Researcher: The target is a NUDIX domain-containing protein from Mycoplasmatota: MRRYNLIMVLDPSEQHILMCHRQSDPYKGKYNLVGGKIDDGEVIINSAYRELFEETGITRDEITLYPYLDFLWHPIKMSMNVFIGRLKHSVTLVEEVHPLTWVSINENFFDSDLYAGEGNIGHMVQIYHEIRGEIFDN

The starting nanobody, numbered sequentially like the target, is: QVQLQESGGGLVQAGGSLRLSCAASGTTEGIFFMGWYRQAPGKEREFVATIIKSRKPYYADSVKGRFTISRDNAKNTVYLQMNSLKPEDTAVYYCAVWKVLRRMEQYWGQGTQVTVSS

Modelled complex:
């Protein structure tokens, strides 16, 4: 079983999530959450911070990541640890491989022509809408 | 620990209609999403529709306007009304539910065949 992290990064207003425009398979041409493989022996939260910094330039000082969801996508036997965080302030992004964009939290993330994950990003965002007052102190 | 019982598949001519049902039983506390995926031979399993506990539905673009998803929360049952069926809709249709408690866990039905003849 391959283990991956995904990171839902919200801007300070909680109106946008950070997405990458995939330049390679899987999901070439679609928008996905930031994330990657968890290295053997790596502490899972540290893997999330590492991937976030490598792909976006966002540092631990700019965001606090919280465990959000764990799930297993049975059709391809993939294990995912999903983290969520809200930026403390606006940041200048530093792209690694994939272009980055801020996408409205109100998009239809079930549109599989645009978004990766076969509807699962849509599920994750809908959970956020139902519990958003329970995630971050304001 | 969730069992899913699908029904309603079959053979239908293009332009026809079918209604799929899926009842969830077992440890059903925390079922938040109920939905449908489909898989044609040689293709990846693809999203069709999902409906959240508040009954707000979401659809793949390929089925919008033709398919209607609904749910009965008291019976833990999800329905898919499929109208204006096309040969391209031919697939095994899978019921899926997602429990959201401490983590998001998915459960799948065995699938029901839908065949649309031209």
């Amino acid at each position: 079983m391959r283990r991956y992290n995904l990171i839902m990064v919200l801007d300070p207003s909680e109106q946008h999530i950070l997405m990458c425009h995939r330049q390679s398979d899987p999901y070439k041409g679609k928008y996905n959450l930031v994330g990657g493989k968890i290295d053997d022996g790596e502490v899972i939260i540290n893997s999330a911070y590492r991937e976030l910094f490598e792909e976006t330039g966002i540092t631990r000082d700019e965001i606090t990541l919280y465990p959000y969801l764990d799930f297993l996508w049975h059709p391809i036997k993939m294990s995912m640890n999903v983290f969520i965080g809200r930026l403390k302030h606006s940041v200048t992004l530093v792209e690694e491989v994939h272009p980055l964009t801020w996408v409205s939290i109100n998009e239809n993330f079930f549109d599989s022509d645009l978004y990766a994950g076969e509807g699962n990003i849509g599920h994750m965002v809908q959970i956020y809408h139902e519990i958003r007052g329970e995630i971050f102190d304001n | 620990q969730v069992q899913l019982q699908e029904s309603g598949g079959g053979l239908v001519q293009a332009g026809g209609s079918l209604r799929l049902s899926c009842a969830a039983s077992g440890t059903t506390e925390g079922i938040f999403f109920m939905g449908w995926y489909r898989q044609a031979p040689g293709k990846e399993r693809e999203f069709v529709a999902t409906i959240i506990k508040s009954r707000k539905p979401y659809y793949a673009d390929s089925v919008k306007g033709r398919f209607t998803i609904s749910r009965d929360n008291a019976k833990n049952t999800v329905y898919l009304q499929m109208n204006s069926l096309k040969p391209e809709d031919t697939a095994v249709y899978y019921c899926a539910v997602w429990k959201v408690l401490r983590r998001m866990e998915q459960y799948w039905g065995q699938g029901t065949q839908v065949t649309v003849s031209s």

Modeller: All structures and binding effects described here come from computational prediction, not from laboratory measurement.

Researcher: The first mutant changes binder phenylalanine 32 to leucine and phenylalanine 33 to tyrosine, both in CDR1. Phe32 rests on target Ile127 and Glu130, and Phe33 on the target's helical His123, Gln126 and Ile127. How would it fare?

Modeller: Likely worse than the start. No reliable bound arrangement emerges, so contacts cannot explain the loss.

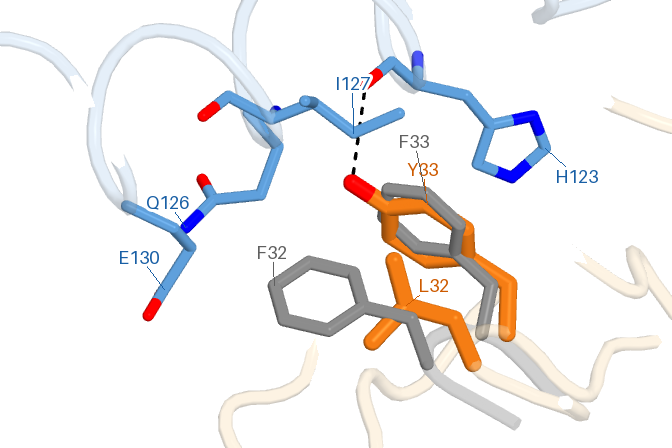
Phenylalanine 32 to leucine and phenylalanine 33 to tyrosine, with old side chains gray, new ones orange, and target His123, Gln126, Ile127 and Glu130 blue. Only one of the repeated predictions is pictured each time, with dashes for its possible hydrogen bonds; only those that persist from model to model count as bonds in the text.

Researcher: How does phenylalanine 33 to leucine with methionine 104 to glycine stack up? Met104, in CDR3, lies against target strand residues Leu69 and Phe71, and its backbone hydrogen-bonds to that of Asp70.

Modeller: It is predicted to fall behind, with no dependable placement. Glycine removes a hydrophobic side chain and loosens the backbone, which may contribute.

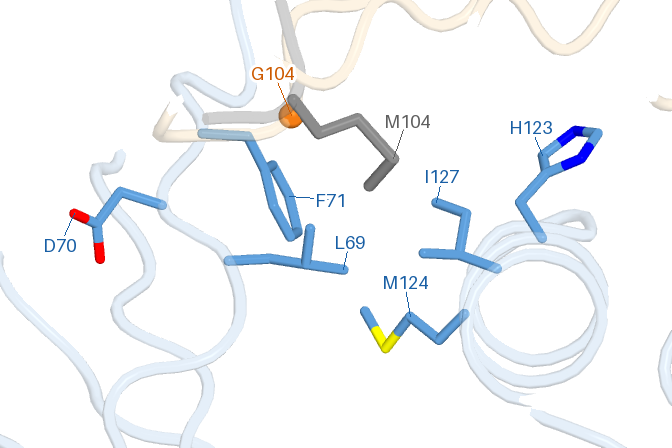
Methionine 104 to glycine, near target Leu69, Asp70 and Phe71.

Researcher: Is binding lower or higher after phenylalanine 33 to valine and arginine 103 to histidine? Phe33 covers the target helix, while Arg103 in CDR3 meets target Asp70.

Modeller: Lower, by prediction, and the docking is uncertain. Valine may be too short to replace the ring, though its effect is not isolated.

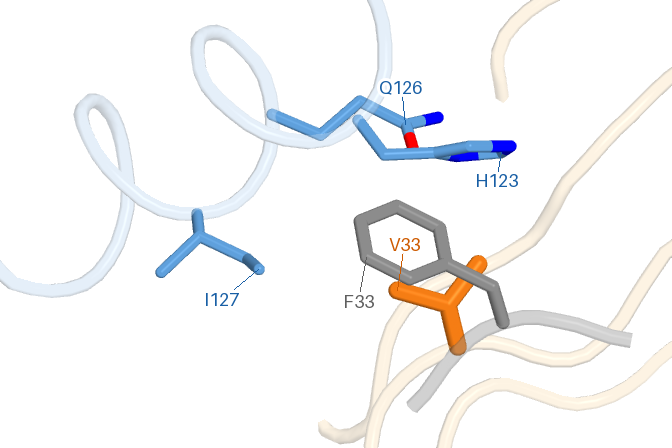
Phenylalanine 33 to valine, beside target His123, Gln126 and Ile127.

Researcher: Categorise phenylalanine 33 to leucine with threonine 50 to tyrosine. Thr50, in CDR2, touches target Phe110 and hydrogen-bonds to target His123, which Phe33 also contacts.

Modeller: Strongly affinity-reducing in the prediction. No convincing complex forms; tyrosine may crowd a space that suits threonine.

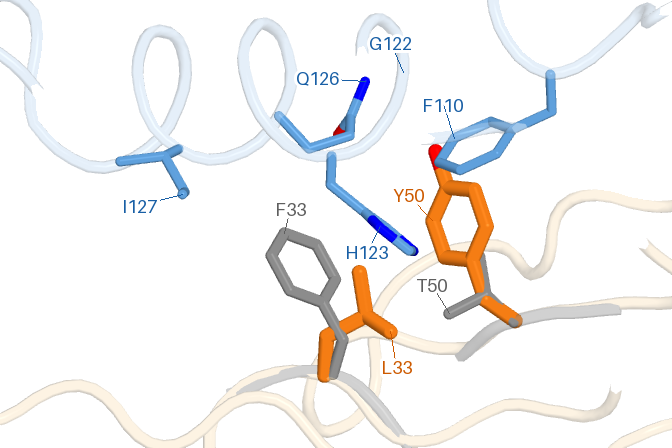
Threonine 50 to tyrosine and phenylalanine 33 to leucine, laid onto the earlier pose near target Phe110, His123 and Gln126.

Researcher: How would the binder fare with phenylalanine 33 to tyrosine and tyrosine 58 to histidine? Both old rings touch target Gln126; Tyr58, in CDR2, also hydrogen-bonds to it and leans on target Phe110.

Modeller: Likely worse, so the start remains the working design. The placement is too uncertain to show why.

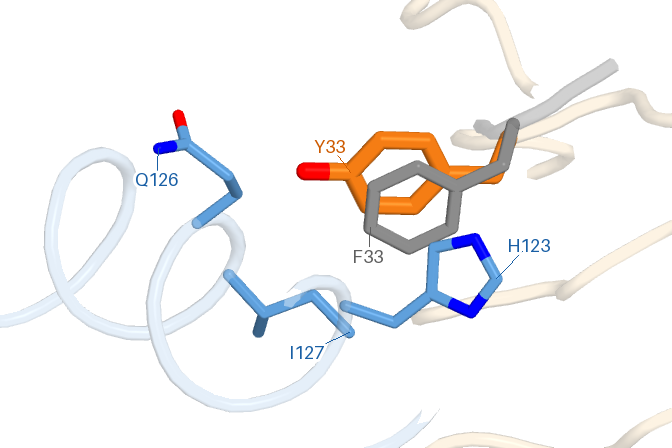
Phenylalanine 33 to tyrosine, beside target His123, Gln126 and Ile127.

Researcher: How does phenylalanine 32 to tyrosine with isoleucine 52 to alanine compare? Phe32 contacts target Ile127 and Glu130, while Ile52 in CDR2 grazes target Gln126 and Glu130.

Modeller: It is predicted to come out ahead, and both mutations enter the working design. Tyr32 rests on target Glu130, which Ala52 just brushes. Arg103 gains a salt bridge to target Asp70 and Trp98 a hydrogen bond to target His123, though CDR3 loses hydrogen bonds to the target strand. The smaller alanine may let the loops resettle, but neither mutation can be credited alone.

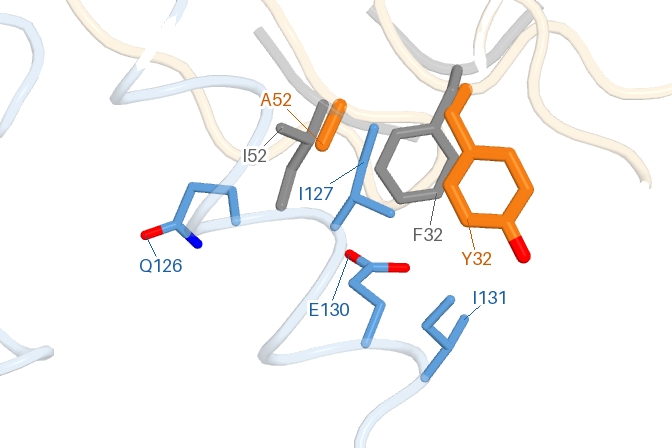
Phenylalanine 32 to tyrosine and isoleucine 52 to alanine, near target Gln126, Ile127 and Glu130.

Researcher: Is binding lower or higher after arginine 102 to lysine and arginine 103 to tyrosine? Arg102 has no lasting target contact; Arg103 makes that salt bridge.

Modeller: Predicted binding is lower. Lys102 stays unengaged, Tyr103 lies on target Asp70 and Leu72, and the binder shifts. Losing the charge pair and Val100's contact with target Ile127 may outweigh the hydrogen bonds gained elsewhere.

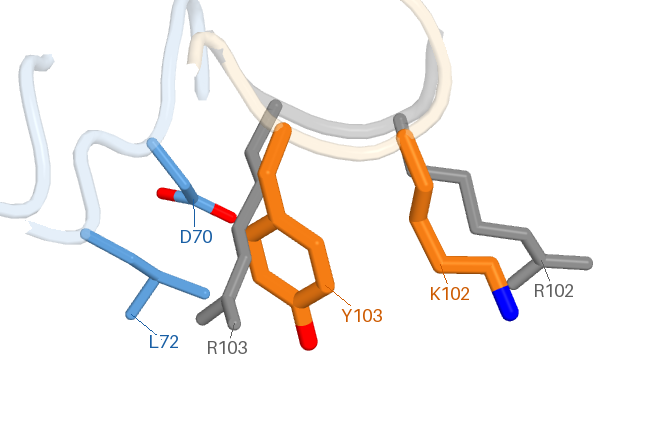
Arginine 102 to lysine and arginine 103 to tyrosine near target Asp70 and Leu72, with the old binder laid onto the new pose.

Researcher: Categorise phenylalanine 33 to lysine with methionine 104 to histidine. Both old residues now touch target Ile127, and Met104 also meets target Leu69.

Modeller: Expected to reduce affinity greatly. There is no trustworthy pose, but polar replacements plausibly suit these hydrophobic partners poorly.

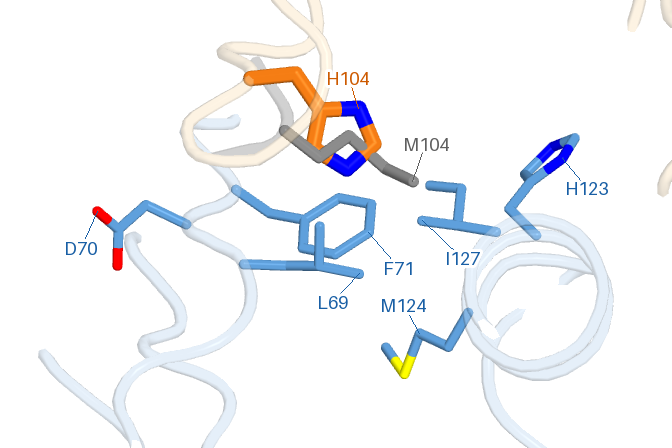
Methionine 104 to histidine, near target Leu69, Phe71 and Ile127.

Researcher: How would tryptophan 98 to threonine with arginine 103 to histidine fare? Trp98, in CDR3, sits against target Asn120 and His123, hydrogen-bonding to the latter; Arg103 pairs with target Asp70.

Modeller: Likely worse than the working design. Thr98 scarcely reaches target His123, and His103 touches target Asp70 without a salt bridge. Removing the large indole probably leaves the helix less well covered.

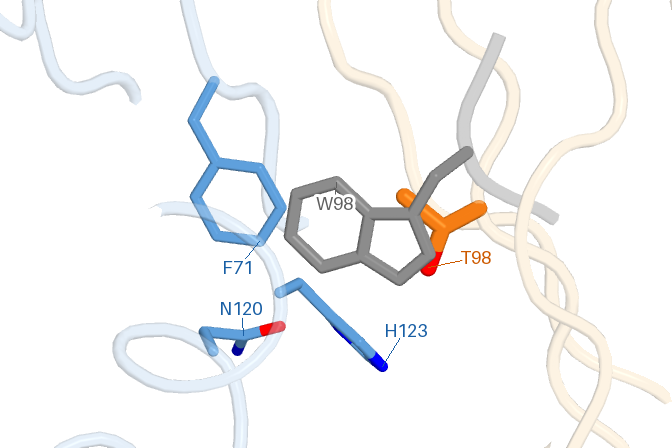
Tryptophan 98 to threonine, near target Phe71, Asn120 and His123.

Researcher: How does threonine 50 to histidine with tryptophan 98 to isoleucine stack up? Both old residues hydrogen-bond to target His123.

Modeller: Far behind in the prediction, with no settled complex. Isoleucine's side chain cannot hydrogen-bond and histidine is bulkier than threonine, so the fit around target His123 may be disrupted.

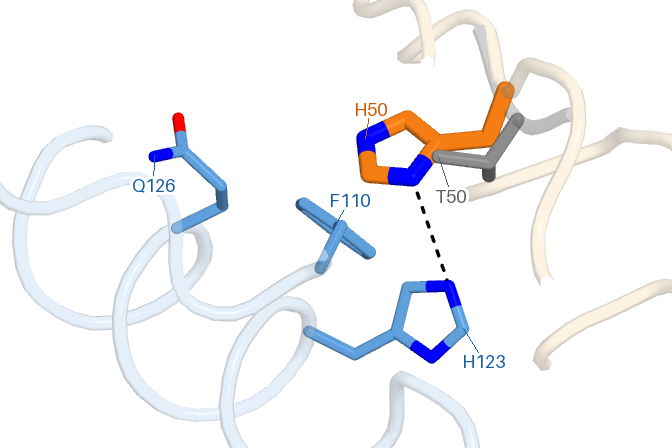
Threonine 50 to histidine, near target Phe110, His123 and Gln126.

Researcher: Is binding lower or higher after phenylalanine 33 to tyrosine and glutamate 105 to phenylalanine? Phe33 lies on the target helix; Glu105 in CDR3 only skims target Asp70.

Modeller: Lower, as modelled. Tyr33 keeps the same partners and Phe105 grazes target Leu69, so the contacts offer no clear explanation.

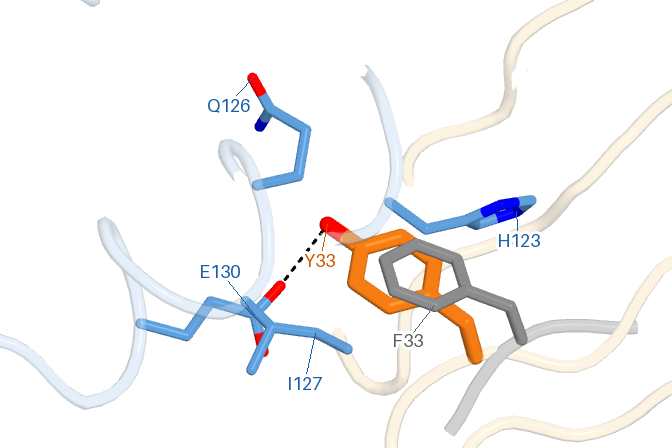
Phenylalanine 33 to tyrosine, near target His123, Gln126, Ile127 and Glu130.

Researcher: Categorise tyrosine 32 to tryptophan with phenylalanine 33 to tyrosine. Tyr32 rests on target Glu130, just along the helix from Phe33's partners.

Modeller: Predicted to be affinity-reducing. Trp32 moves onto target Ile127 and Ile131, and Tyr33 hydrogen-bonds to target Glu130. That may not repay the loss of Arg103's salt bridge and Val100's contact with target Ile127.

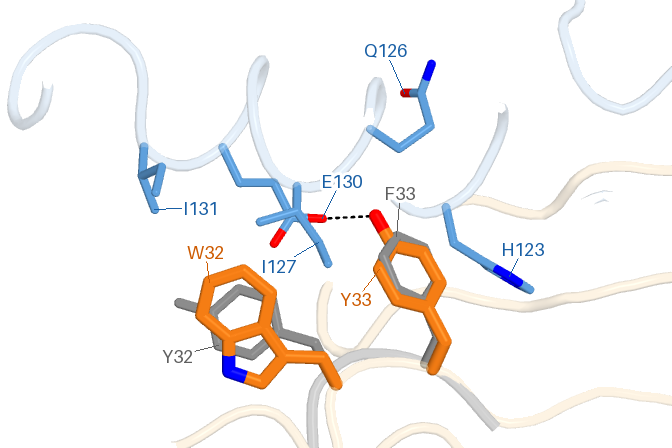
Tyrosine 32 to tryptophan and phenylalanine 33 to tyrosine, near target Ile127, Glu130 and Ile131.

Researcher: Were the binder to carry phenylalanine 33 to lysine and valine 100 to alanine, how would it fare? Both old side chains press on target Ile127.

Modeller: Likely far worse. Lys33 hydrogen-bonds to target His123 and Gln126, Ala100 makes no stable contact, and the binder shifts. The new polar bonds seem a poor substitute for hydrophobic packing.

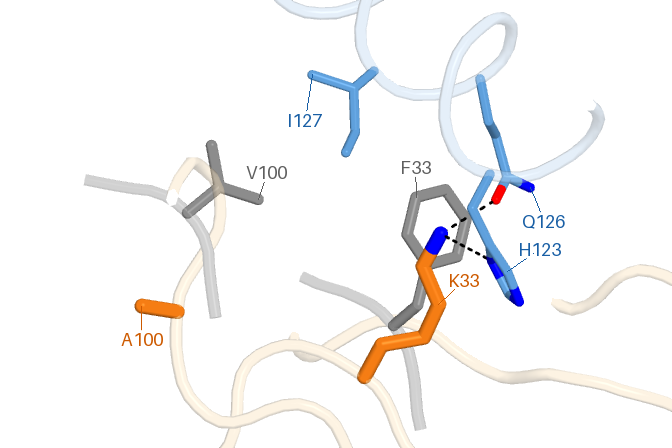
Phenylalanine 33 to lysine and valine 100 to alanine, near target His123, Gln126 and Ile127.

Researcher: How does tyrosine 58 to phenylalanine with arginine 103 to threonine compare? Tyr58 touches target Phe110 and hydrogen-bonds to target Gln126; Arg103 still pairs with target Asp70.

Modeller: Ahead in the prediction, and both are carried forward. Phe58 keeps the packing without the hydrogen bond, and Thr103 touches target Asp70 without the salt bridge, so neither interaction appears essential. Binder Tyr32 and Ser54 gain hydrogen bonds to target Glu130, and Leu101's backbone gains one to target Arg132, which may explain the improvement.

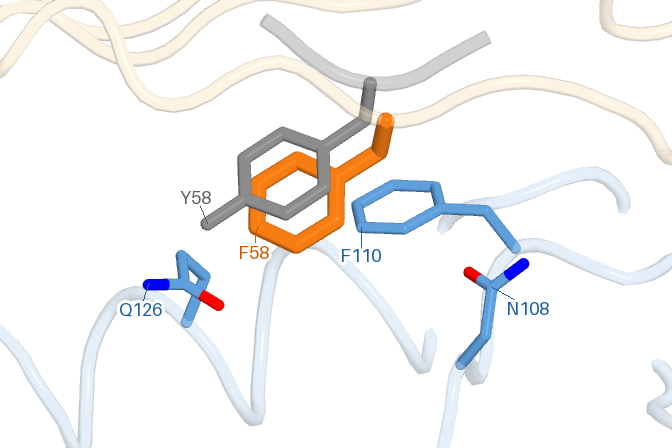
Tyrosine 58 to phenylalanine, near target Asn108, Phe110 and Gln126.

Researcher: Is binding lower or higher after phenylalanine 58 to histidine and valine 100 to leucine? Phe58 meets target Phe110 and Gln126, and Val100 meets target Ile127.

Modeller: Higher, by prediction, and both join the working design. His58 stays on target Phe110 and hydrogen-bonds to target Gln126, while Leu100 reaches target Leu69. The binder shifts, bringing Tyr32 onto target Ile127 and giving Trp98 a hydrogen bond to target Asn120. A polar ring plausibly suits both an aromatic and an amide neighbour. However, His58 lost earlier alongside Tyr33, so the gain may depend on Leu100 or the changed background.

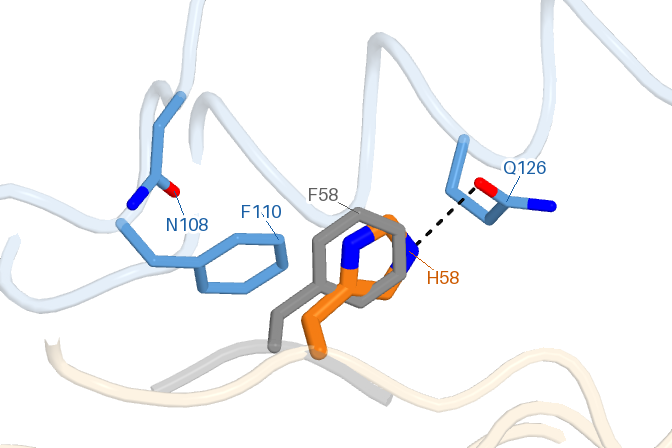
Phenylalanine 58 to histidine, near target Asn108, Phe110 and Gln126.

Researcher: Categorise phenylalanine 33 to tyrosine with threonine 103 to serine. Phe33 still covers target His123, Gln126 and Ile127; Thr103 touches target Asp70.

Modeller: Sharply affinity-reducing, as computed. Ser103 touches target Asp70 and Leu72, but Tyr33 comes off target Gln126 and Ser54 loses its bond to target Glu130. The added hydroxyl may disturb the fit along the helix, though serine could share the blame.

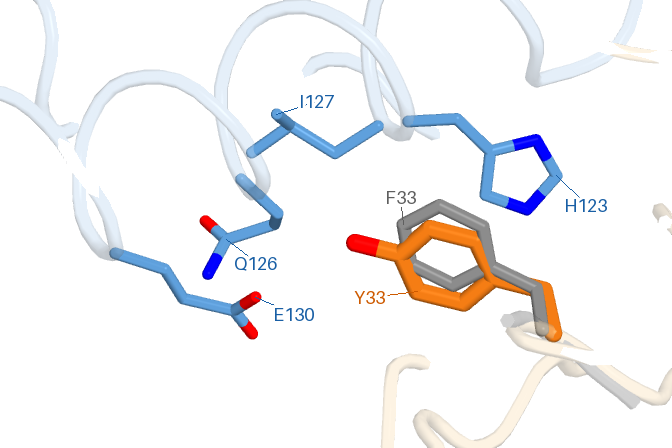
Phenylalanine 33 to tyrosine, beside target His123, Gln126, Ile127 and Glu130.

Researcher: How does phenylalanine 33 to isoleucine with leucine 100 to phenylalanine stack up? Phe33 holds that same helix patch, and Leu100 contacts target Leu69.

Modeller: It is predicted to trail far behind. Ile33 retains only target Gln126, while Phe100 lands on target Tyr68, Ile127 and Ile131. The binder shifts, breaking the bonds from Tyr32 to target Glu130 and Thr50 to target His123. A ring at 100 apparently cannot stand in for one at 33.

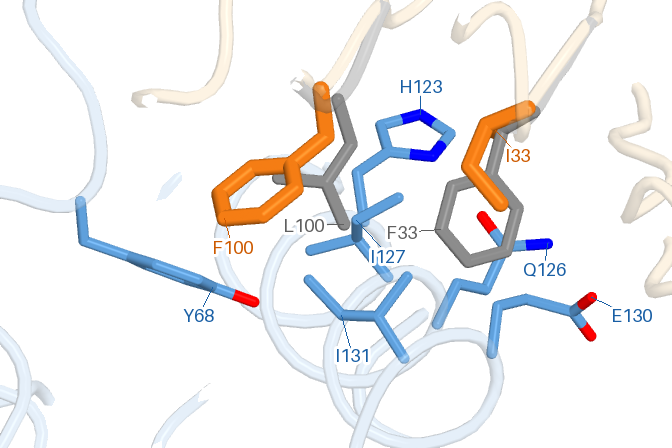
Phenylalanine 33 to isoleucine and leucine 100 to phenylalanine near target Tyr68, Gln126, Ile127 and Ile131, with the old binder laid onto the new pose.

Researcher: Is binding lower or higher after tyrosine 32 to phenylalanine and threonine 103 to arginine? Tyr32 touches target Ile127 and hydrogen-bonds to target Glu130; Thr103 rests on target Asp70.

Modeller: Much lower, according to the prediction. Phe32 keeps the packing but lacks the hydrogen bond, and Arg103 meets target Asp70 without regaining its salt bridge. This suggests the tyrosine hydroxyl matters, although arginine's bulk may also cost something.

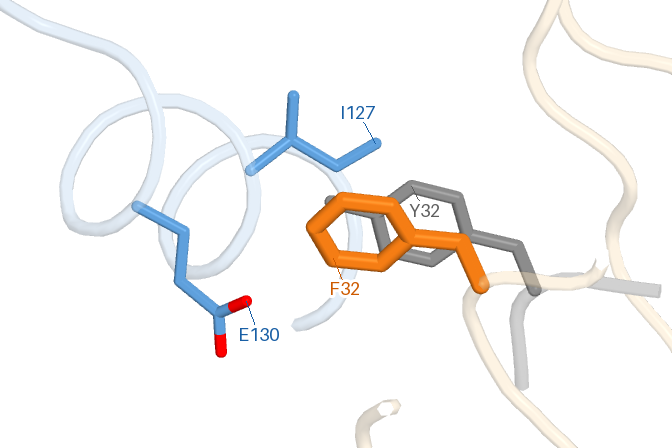
Tyrosine 32 to phenylalanine, beside target Ile127 and Glu130.

Researcher: Which design comes out best overall?

Modeller: The one carrying Tyr32, Ala52, His58, Leu100 and Thr103. It is predicted to bind far better than the start, with a confidently modelled interface: QVQLQESGGGLVQAGGSLRLSCAASGTTEGIYFMGWYRQAPGKEREFVATIAKSRKPHYADSVKGRFTISRDNAKNTVYLQMNSLKPEDTAVYYCAVWKLLRTMEQYWGQGTQVTVSS

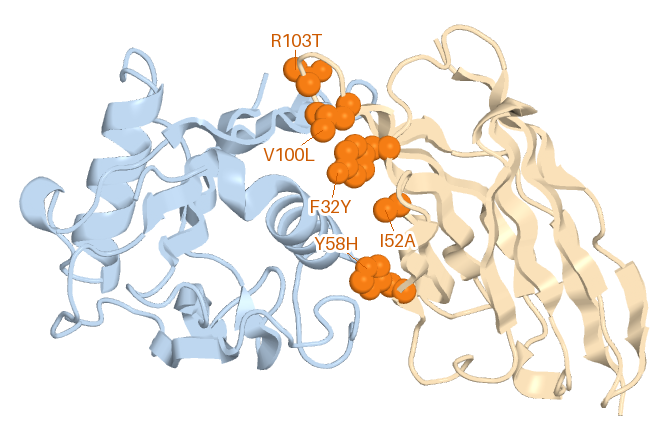
The final complex, with the target pale blue, the binder pale orange and side chains that differ from the start as orange spheres.

Researcher: What does this target want from a binder?

Modeller: Along the target helix, the predictions favor aromatic packing flanked by hydrogen bonds. Binder Phe33 covers target His123, Gln126 and Ile127, while the small, polar Thr50 and the large Trp98 engage target His123 and Asn120. The hydroxyls of Tyr32 and Ser54 serve target Glu130. Framework Phe47 and a ring at 58 cover target Phe110, with His58 also bonding to target Gln126.

At the target strand, they favor hydrophobic Leu100 and Met104 against target Leu69 and Phe71, backbone pairing from Met104 to target Asp70 and Leu72, and a compact threonine at 103, where a salt bridge appears unnecessary.

They disfavor replacing Phe33, since every mutant that does so loses, even with tyrosine. They also weigh against bulky residues at 50, smaller ones at 98, and glycine or histidine at 104. Because the mutations all come in pairs, each single-position preference remains an inference.